# Reworking an antibody against a Streptomyces cupin

The target is a cupin domain-containing protein from an unclassified Streptomyces: MAGLVRKNFDSADETRPFRDGTGRLDLLMTNGGPVGRAVFEPGWHWTEHVGPLVGTDRCTAAHTAYMVSGRMKIVMDDGESTEYAAGDFMEVAPGHDAWVVGDEACVVLDWTGFGDYAKPRSG

The starting binder is an antibody Fv: VH: QVHLVQSGAEVKEPGSSVTVSCKASGGTSGISFYSWVRQAPGQGLEWMGGILTKFGTATSAQRFQGRVTFTADESTTTVYMDLSSLRSDDTAVYYCAREDFDLWIGVLVPPEPGLRSWGQGTLVTVSS VL: EIVMTQSPATLSLSSGERATLSCRASRSVSIFLAWYQQKPGQAPRLLIYDASKRATGFSARFAGSGSGTEFTLTISSLQSEDSAIYYCQQDNTLGQYTFGQGTKVEIK

Computed backbone of the complex, before any changes:
């Protein structure tokens, strides 16, 4: 058991490339669960690359993430939209579309699987 | 280890339909893509299409569009291929094969790519 | 549709020789290429995924390489149990897979 963990996404525990060459997911396995760095290449668009596979035209997942670099436009079902850029913290409700803006990859850190270690334990 | 067991061999008349089942056991159920691949006698492998479980999204190769249907029964961990308007050149061994996915940040990514589990195959013979 | 073309159709070699099998895609599939081994009367068995990663249960004698449109499977020091038909398959886009026509490897 290690009381200190030091890892780097540049030598990730796992790397899972996206099909169609649209990005990749780098995973670090930590004591508290997996932490991801997602790289979305220019041209990535949720309704183009994911929607047809899951049979919807909107992403139905919630996201909590940190934008490391690049830009991503997110549009909600009701037309609300914003563009996230480097340094932004992201909370995104279900019912959205998303795409990379510009010619640079969008790099996002995600802790979706991490939350339970920080919560009070229930009996 | 995932185990895929297919339904038994069938002899069919031209113009009829066939349903081949593929039941999964073992492994962790979640998001899986089941491919159907056929092989005519002495011929190579031909991908026909498949279905993504959990979401029910089916895709078929263009040459089979309009004749093939893929369905899944999550309660029994069984997938089905229905092929209609059978012709003599549909005589083949039909395989199911499975690939698993994780959904991460709204994107499907396989932890271990490739069709890793294969059924034993089902011979469908279309007589004249 | 992405067409996968394998060569040669048949490769007859002696035990201990090195086999080289080629697979070409009609357009780029990046690294998303798998190889399968099929012996008579059996279902295909995954051998290589992501162009170069070997599946569990296969000897280090099997090596995959390539990216984009050109891929190679190499079998060093052929053994009698390697006699089979080998298929390449692209999985660049989920639900739009294609197989090559196969290369038969014969020993002796």
């Amino acid at each position: 058991m290690a009381g200190l963990v030091r890892k780097n996404f540049d030598s990730a525990d796992e790397t899972r490339p996206f099909r169609d060459g649209t990005g990749r997911l780098d995973l670090l396995m930590t004591n508290g669960g997996p932490v991801g760095r997602a790289v979305f290449e220019p041209g990535w668009h949720w309704t183009e690359h994911v929607g047809p596979l899951v049979g919807t035209d909107r992403c139905t997942a919630a996201h909590t993430a940190y934008m490391v670099s690049g830009r991503m436009k997110i549009v909600m079902d009701d037309g609300e939209s914003t563009e996230y850029a480097a340094g932004d913290f992201m909370e995104v409700a279900p019912g959205h579309d998303a795409w990379v803006v510009g010619d640079e990859a969008c790099v996002v850190l995600d802790w979706t699987g991490f939350g339970d270690y920080a919560k009070p334990r229930s009996g | 280890q995932v185990h895929l067991v297919q339904s038994g061999a069938e002899v069919k008349e031209p113009g009829s339909s066939v349903t081949v089942s593929c039941k999964a056991s073992g492994g962790t159920s979640g998001i899986s893509f089941y491919s159907w691949v056929r092989q005519a006698p002495g011929q190579g492998l031909e991908w026909m299409g498949g279905i993504l479980t959990k979401f029910g999204t089916a895709t078929s190769a263009q040459r089979f569009q309009g004749r093939v249907t893929f369905t899944a029964d999550e309660s029994t961990t069984t997938v089905y291929m229905d092929l209609s308007s059978l012709r003599s050149d549909d005589t083949a061994v039909y395989y199911c094969a499975r690939e698993d996915f994780d959904l991460w940040i709204g994107v499907l990514v396989p932890p271990e790519p490739g069709l890793r589990s294969w059924g034993q195959g089902t011979l469908v013979t279309v007589s004249s | 549709e992405i067409v996968m073309t394998q060569s040669p159709a048949t490769l007859s070699l002696s035990s201990g020789e090195r086999a080289t099998l080629s697979c070409r895609a009609s357009r780029s599939v990046s690294i998303f290429l798998a190889w399968y081994q099929q012996k008579p009367g059996q279902a295909p068995r995954l051998l290589i995924y992501d162009a170069s990663k070997r599946a569990t249960g296969f000897s280090a004698r099997f090596a995959g390489s390539g990216s984009g449109t050109e891929f190679t499977l190499t079998i060093s020091s052929l053994q009698s149990e390697d006699s089979a038909i080998y298929y390449c398959q692209q999985d660049n886009t989920l639900g739009q897979y294609t197989f090559g026509q196969g290369t038969k490897v014969e020993i002796k």

Numbering is sequential along each chain. All structures and outcomes here are computed predictions, and none comes from an experiment.

The long CDR-H3 loop of VH rests against target strands carrying Leu25, Leu27 and Asp110, and also reaches Arg16, Phe18 and Trp46. CDR-H2 meets a helical patch at target Leu53 and Val54, while VL mainly engages a charged loop at Arg19 and Asp20. Each variant is built on the baseline, the best design so far, and compared with it.

## VH F55V and VL Y97D

Together, VH F55V and VL Y97D are predicted to weaken binding greatly. In the baseline, VH Phe55 leans on target Val54, and VL Tyr97 hydrogen-bonds to target Arg19. Shorter side chains may miss these partners, but the variant cannot be placed reliably on the target. Neither replacement is kept.

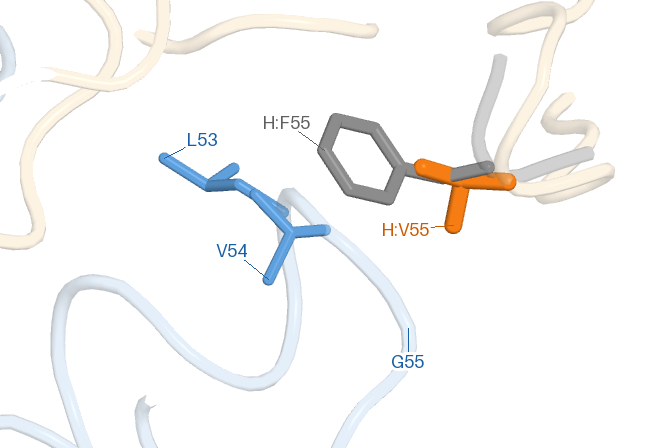
VH F55V, with the old side chain in gray, the new in orange, and target Leu53, Val54 and Gly55 in blue. Only one of the repeated predictions is pictured each time, with dashes for its possible hydrogen bonds; the description keeps to bonds found in a majority of the models.

## VH T57D/F101L

The VH T57D/F101L variant is expected to be a much weaker binder and is dropped. Thr57 touches target Leu53 and hydrogen-bonds to its backbone, while Phe101 only grazes target Arg19. Aspartate might sit poorly near backbone carbonyls, though no dependable model of the complex supports this.

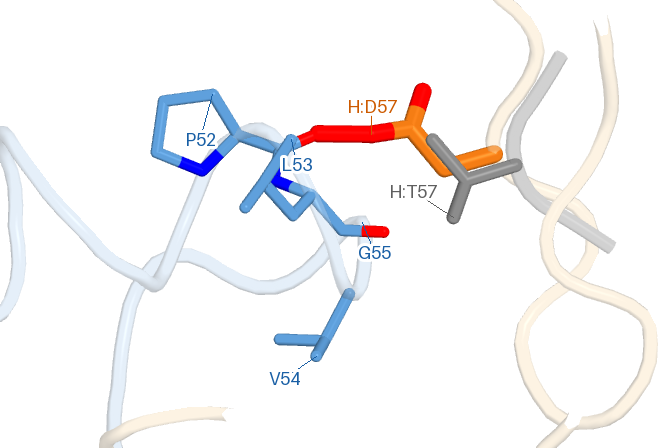
VH T57D beside target Pro52, Leu53, Val54 and Gly55.

## VL L94K

VL L94K alone is predicted to be very harmful. Leu94 in CDR-L3 lies against target Leu53, and a charged lysine plausibly spoils that hydrophobic pairing. The new binding geometry is uncertain, and leucine stays.

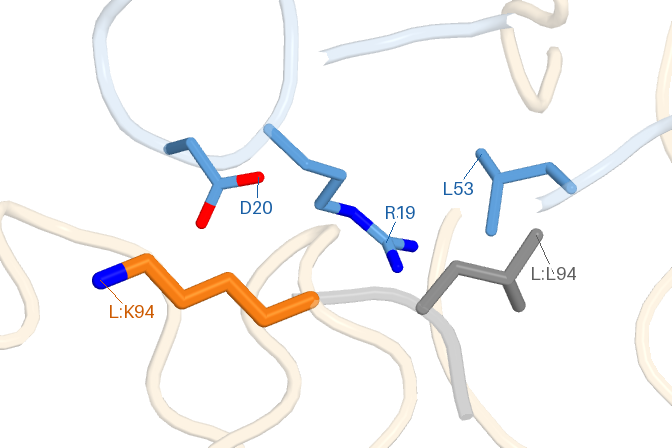
VL L94K, laid onto the earlier design's pose, with target Arg19, Asp20 and Leu53.

## VH I105V/G106F/V107P and VL N92F

For VH I105V/G106F/V107P with VL N92F, the predicted effect is strongly negative. In the baseline, Ile105 contacts target Ala38 and Asp110, the Gly106 backbone hydrogen-bonds to Trp46, and Val107 meets Phe18. VL Asn92 hydrogen-bonds to target Asp20, which a phenylalanine side chain cannot do. Losing glycine and adding proline could also distort CDR-H3, but no trustworthy pose emerges. The baseline stands.

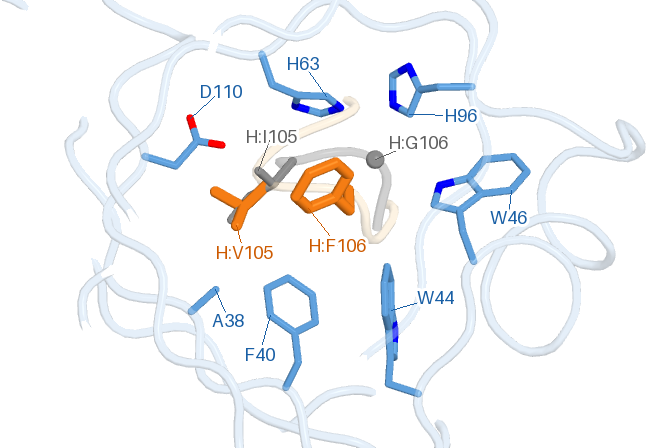
VH I105V/G106F among target residues including Ala38, Trp46, His63 and Asp110.

## VH T57N/I105F and VL S30Y/G95L

Combining VH T57N/I105F with VL S30Y/G95L is expected to enhance affinity. Asn57 hydrogen-bonds to the target backbone at both Pro52 and Leu53, where threonine bonded only to Leu53. Phe105 reaches a broader, largely hydrophobic target surface than isoleucine did, including Phe40, His63, Met72, Met90 and Val108.

Two previously unengaged VL positions join in: Tyr30 lies over target Asp20 and Gly21, bonding to the Asp20 backbone, and Leu95 meets target Leu53. Some CDR-L3 contacts with Arg19 and Asp20 disappear. No single replacement can claim the gain, and all four enter the baseline.

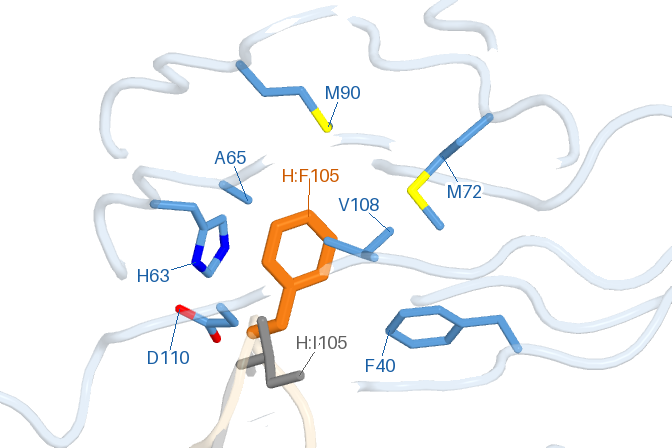
VH I105F with target Phe40, His63, Ala65, Met72, Met90, Val108 and Asp110.

## VH S32A/V109L

VH S32A/V109L is predicted to strengthen binding. Leu109 keeps valine's contacts with target Arg16 and Phe18 and extends to Leu25. Position 32 has no lasting contact either way, so leucine's reach is the likelier explanation, although it is not tested alone. VH Trp104 and Val107 give up contacts with target Asp110 and Trp44, respectively. Both replacements carry forward.

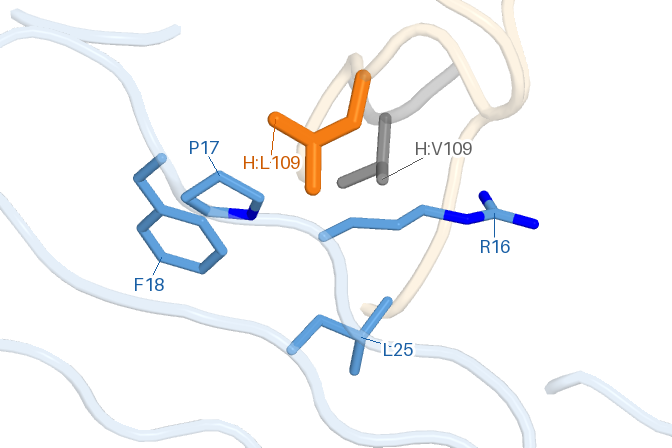
VH V109L with target Arg16, Pro17, Phe18 and Leu25.

## VH G106R and VL N92L

Pairing VH G106R with VL N92L is expected to reduce affinity sharply. Arg106 retains the backbone bond to target Trp46, adds contacts including Trp44 and His63, and hydrogen-bonds to His96. Leu92 touches target Arg19 but loses asparagine's bonds to Asp20, which VL Tyr30 also releases. Those losses, or the cost of enclosing a charge, may outweigh the added contacts. The pair is discarded.

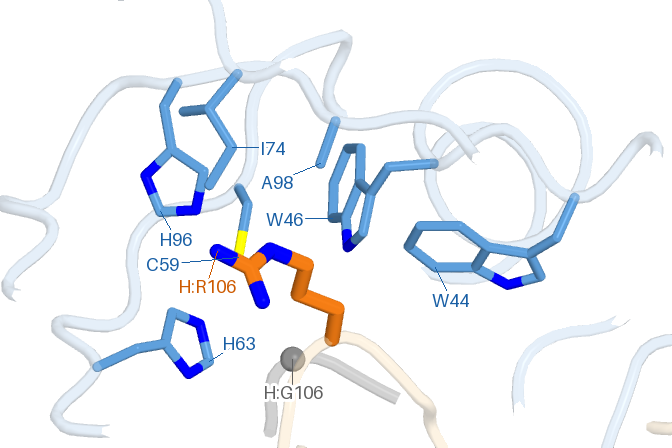
VH G106R near target residues including Trp44, Trp46, His63 and His96.

## VH L52I

VH L52I is predicted to be harmless, with no real gain. Both side chains merely brush target Leu53, so their different branching probably matters little. The baseline keeps leucine.

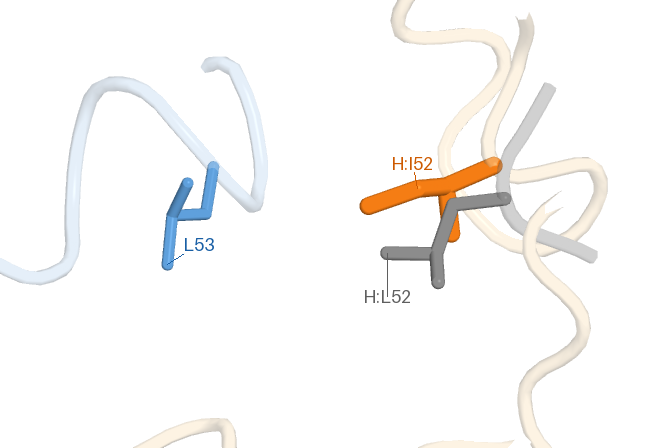
VH L52I next to target Leu53.

## VH D102G/F105Y/G106D/P111E

The predicted effect of VH D102G/F105Y/G106D/P111E is negative. Gly102 loses the salt bridge to target Arg16, although Glu111 forms another. Tyr105 shifts from target Phe40 and His63 toward Leu25 and Gly36, and Asp106 adds hydrogen bonds to target His63 and His96. The new polar contacts may not repay the cost of shedding water. None of these replacements is kept.

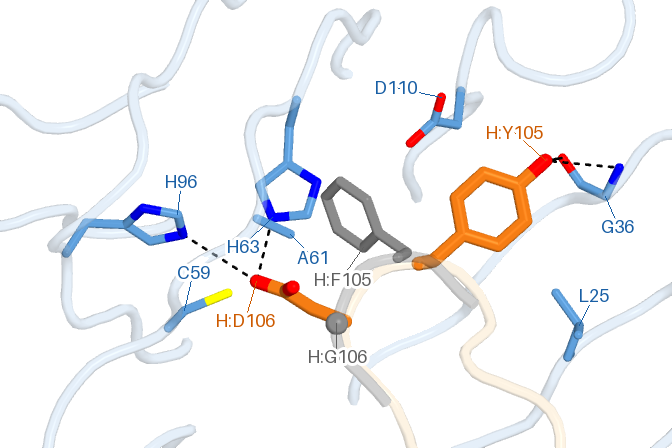
VH F105Y/G106D with target residues including Leu25, Gly36, His63 and His96.

## VH S29F

VH S29F leaves predicted binding essentially unchanged. This CDR-H1 position makes no consistent target contact as either serine or phenylalanine, and serine stays.

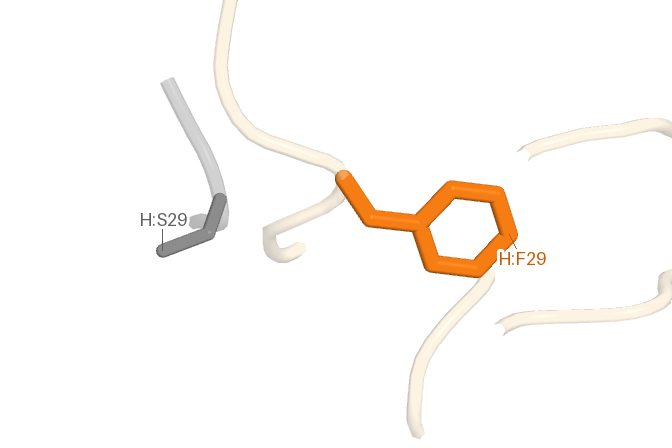
VH S29F, with no target residue close enough to draw.

## VH L52R and VL F32Y

With VH L52R and VL F32Y, the antibody is expected to be a far weaker binder. Leu52 sits at the edge of target Leu53, while Phe32 covers target Pro17, Phe18 and Arg19. Either a charge beside the hydrophobic helix or an added hydroxyl could be responsible, but the modelled complex is too uncertain to tell. Both are dropped.

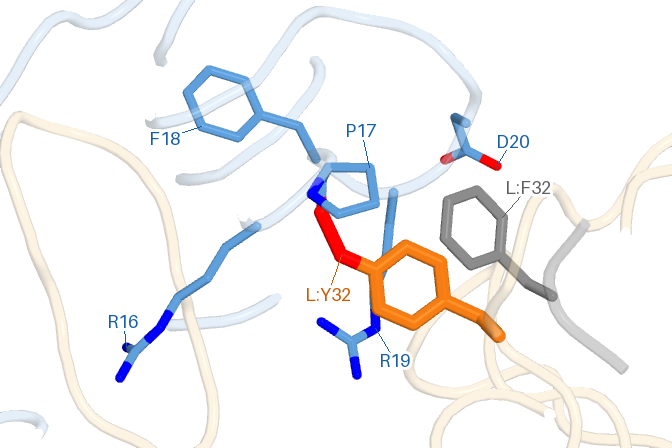
VL F32Y along target residues Arg16 to Asp20.

## VH F55V/N57R

VH F55V/N57R is predicted to weaken binding. Val55 still touches target Val54, with a smaller side chain. Arg57 keeps the backbone bond to target Pro52 and rests on Leu53, but loses asparagine's bond to Leu53 and its contacts with Val54 and Gly55. This suggests a looser fit at the helix end, and the baseline is unchanged.

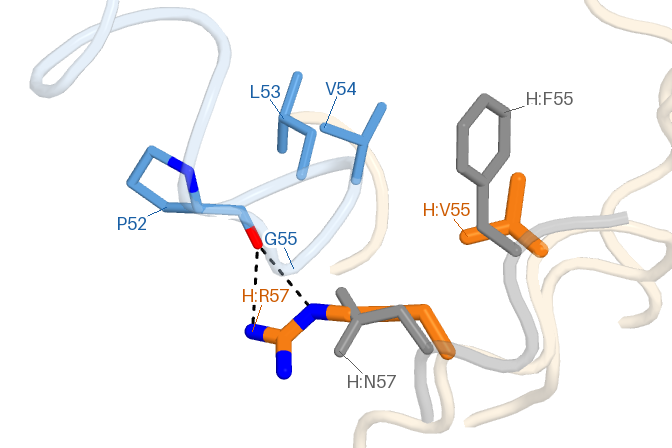
VH F55V/N57R with target Pro52, Leu53, Val54 and Gly55.

## VH L103F

On its own, VH L103F is predicted to be helpful. Leucine had no persistent contact here, whereas phenylalanine reaches target Trp46 and Val54, and VH Leu108 also regains Val54. The larger ring appears to fill hydrophobic space beside the helix. Phe103 joins the baseline.

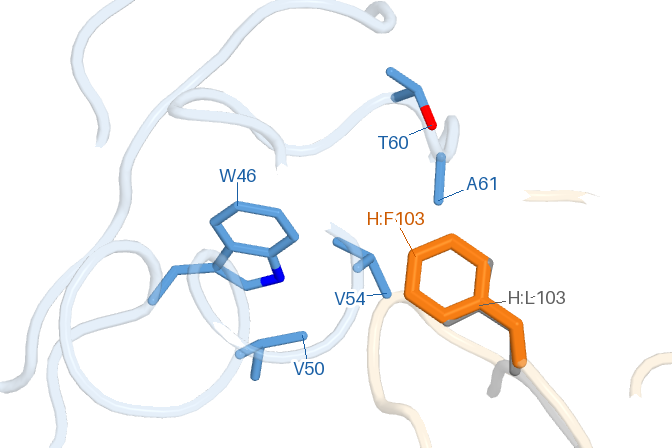
VH L103F with target Trp46, Val50, Val54, Thr60 and Ala61.

## VH D102I

VH D102I is expected to reduce affinity substantially. Asp102 forms a salt bridge with target Arg16, while isoleucine finds no stable partner. A new backbone hydrogen bond from VH Pro111 to Arg16 apparently fails to compensate. This single replacement points to the value of the charge pair, and aspartate stays.

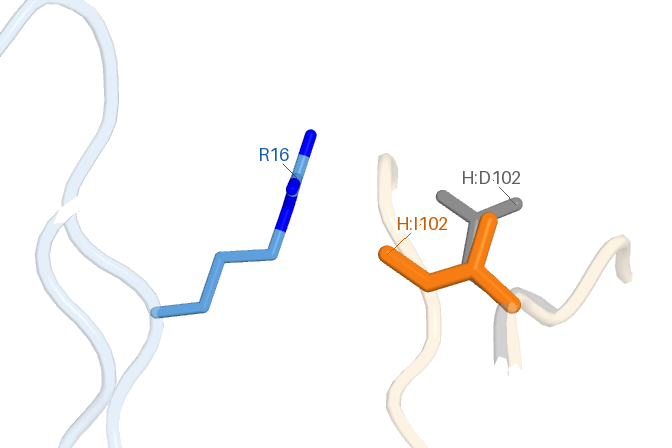
VH D102I beside target Arg16.

## VH F103L/F105K/V107D and VL N92M

The combination of VH F103L/F105K/V107D and VL N92M is predicted to be severely harmful and is set aside. It removes the ring against target Trp46 and Val54, along with the asparagine bonded to Asp20. It also puts charges where Val107 meets target Phe18 and where Phe105 now lies, by Leu25 and Leu27. Any of these could hurt, and no reliable pose separates them.

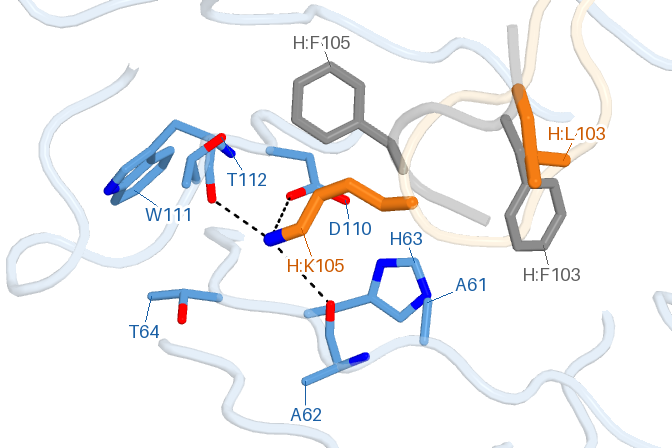
VH F103L/F105K near target residues including Ala61, His63, Asp110 and Trp111.

## VH F103L/L109V

VH F103L/L109V restores two starting residues and is expected to give a much weaker binder. Leu103 loses target Trp46 and Val54, and Val109 no longer reaches Leu25. VH Trp104 and Phe105 pick up contacts, seemingly without offsetting the loss. The larger side chains stay.

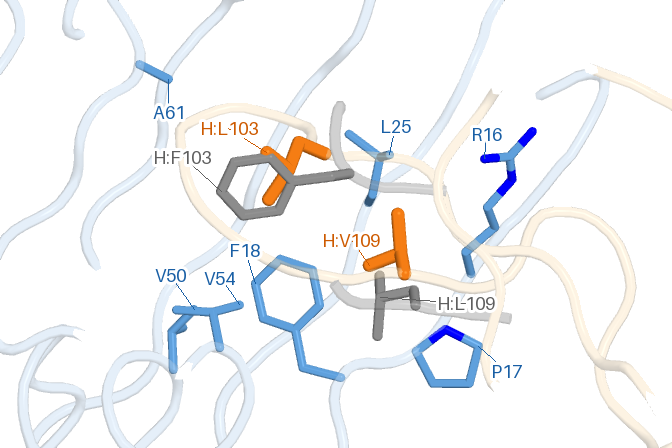
VH F103L/L109V with target residues including Arg16, Phe18, Leu25 and Val54.

## The resulting design

The best design overall carries VH S32A/T57N/L103F/I105F/V109L and VL S30Y/G95L. It is expected to be a much stronger binder than the start, and its interface is modelled with confidence.

Its sequence is: VH: QVHLVQSGAEVKEPGSSVTVSCKASGGTSGIAFYSWVRQAPGQGLEWMGGILTKFGNATSAQRFQGRVTFTADESTTTVYMDLSSLRSDDTAVYYCAREDFDFWFGVLLPPEPGLRSWGQGTLVTVSS VL: EIVMTQSPATLSLSSGERATLSCRASRSVYIFLAWYQQKPGQAPRLLIYDASKRATGFSARFAGSGSGTEFTLTISSLQSEDSAIYYCQQDNTLLQYTFGQGTKVEIK

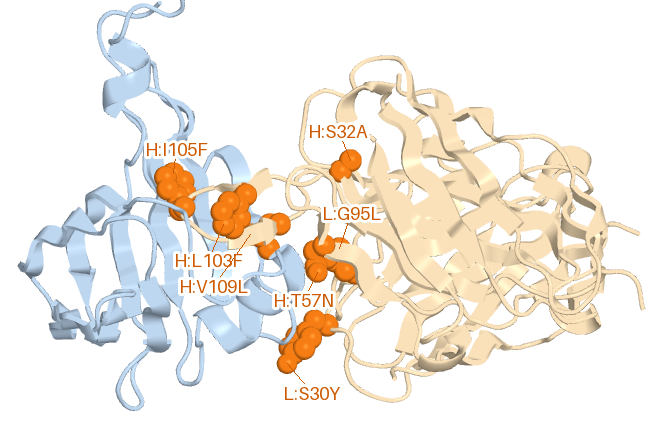
The whole final complex, with the target in pale blue, the binder in pale orange and the changed side chains as orange spheres.

## What this target wants

The predictions favor a hydrophobic CDR-H3 with an acidic anchor. VH Asp102 pairs with target Arg16, and aromatic Phe103 meets Trp46 and Val54; single replacements support both choices. VH Trp104, Phe105, Val107 and Leu109 cover the target surface around Phe18, Leu25 and Leu27, although the placement of Phe105 varies between models. VH Gly106 supplies a backbone bond to Trp46.

At the target's Leu53 and Val54, the models favor nonpolar partners: VH Phe55 and Leu108, and VL Leu94 and Leu95. The neutral amide of VH Asn57 suits the nearby backbone. The target's Arg19 and Asp20 loop is served by acidic VL Asp91, hydrogen-bonding Asn92 and the rings of Tyr30 and Phe32.

The predictions argue against placing charge on hydrophobic contacts, most clearly at VL 94, and against removing the acid at VH 102. Every variant replacing VH Gly106 or VL Asn92 also fares worse, though always alongside other changes. Replacements at the barely engaged or unengaged VH positions 52 and 29 offer no predicted gain.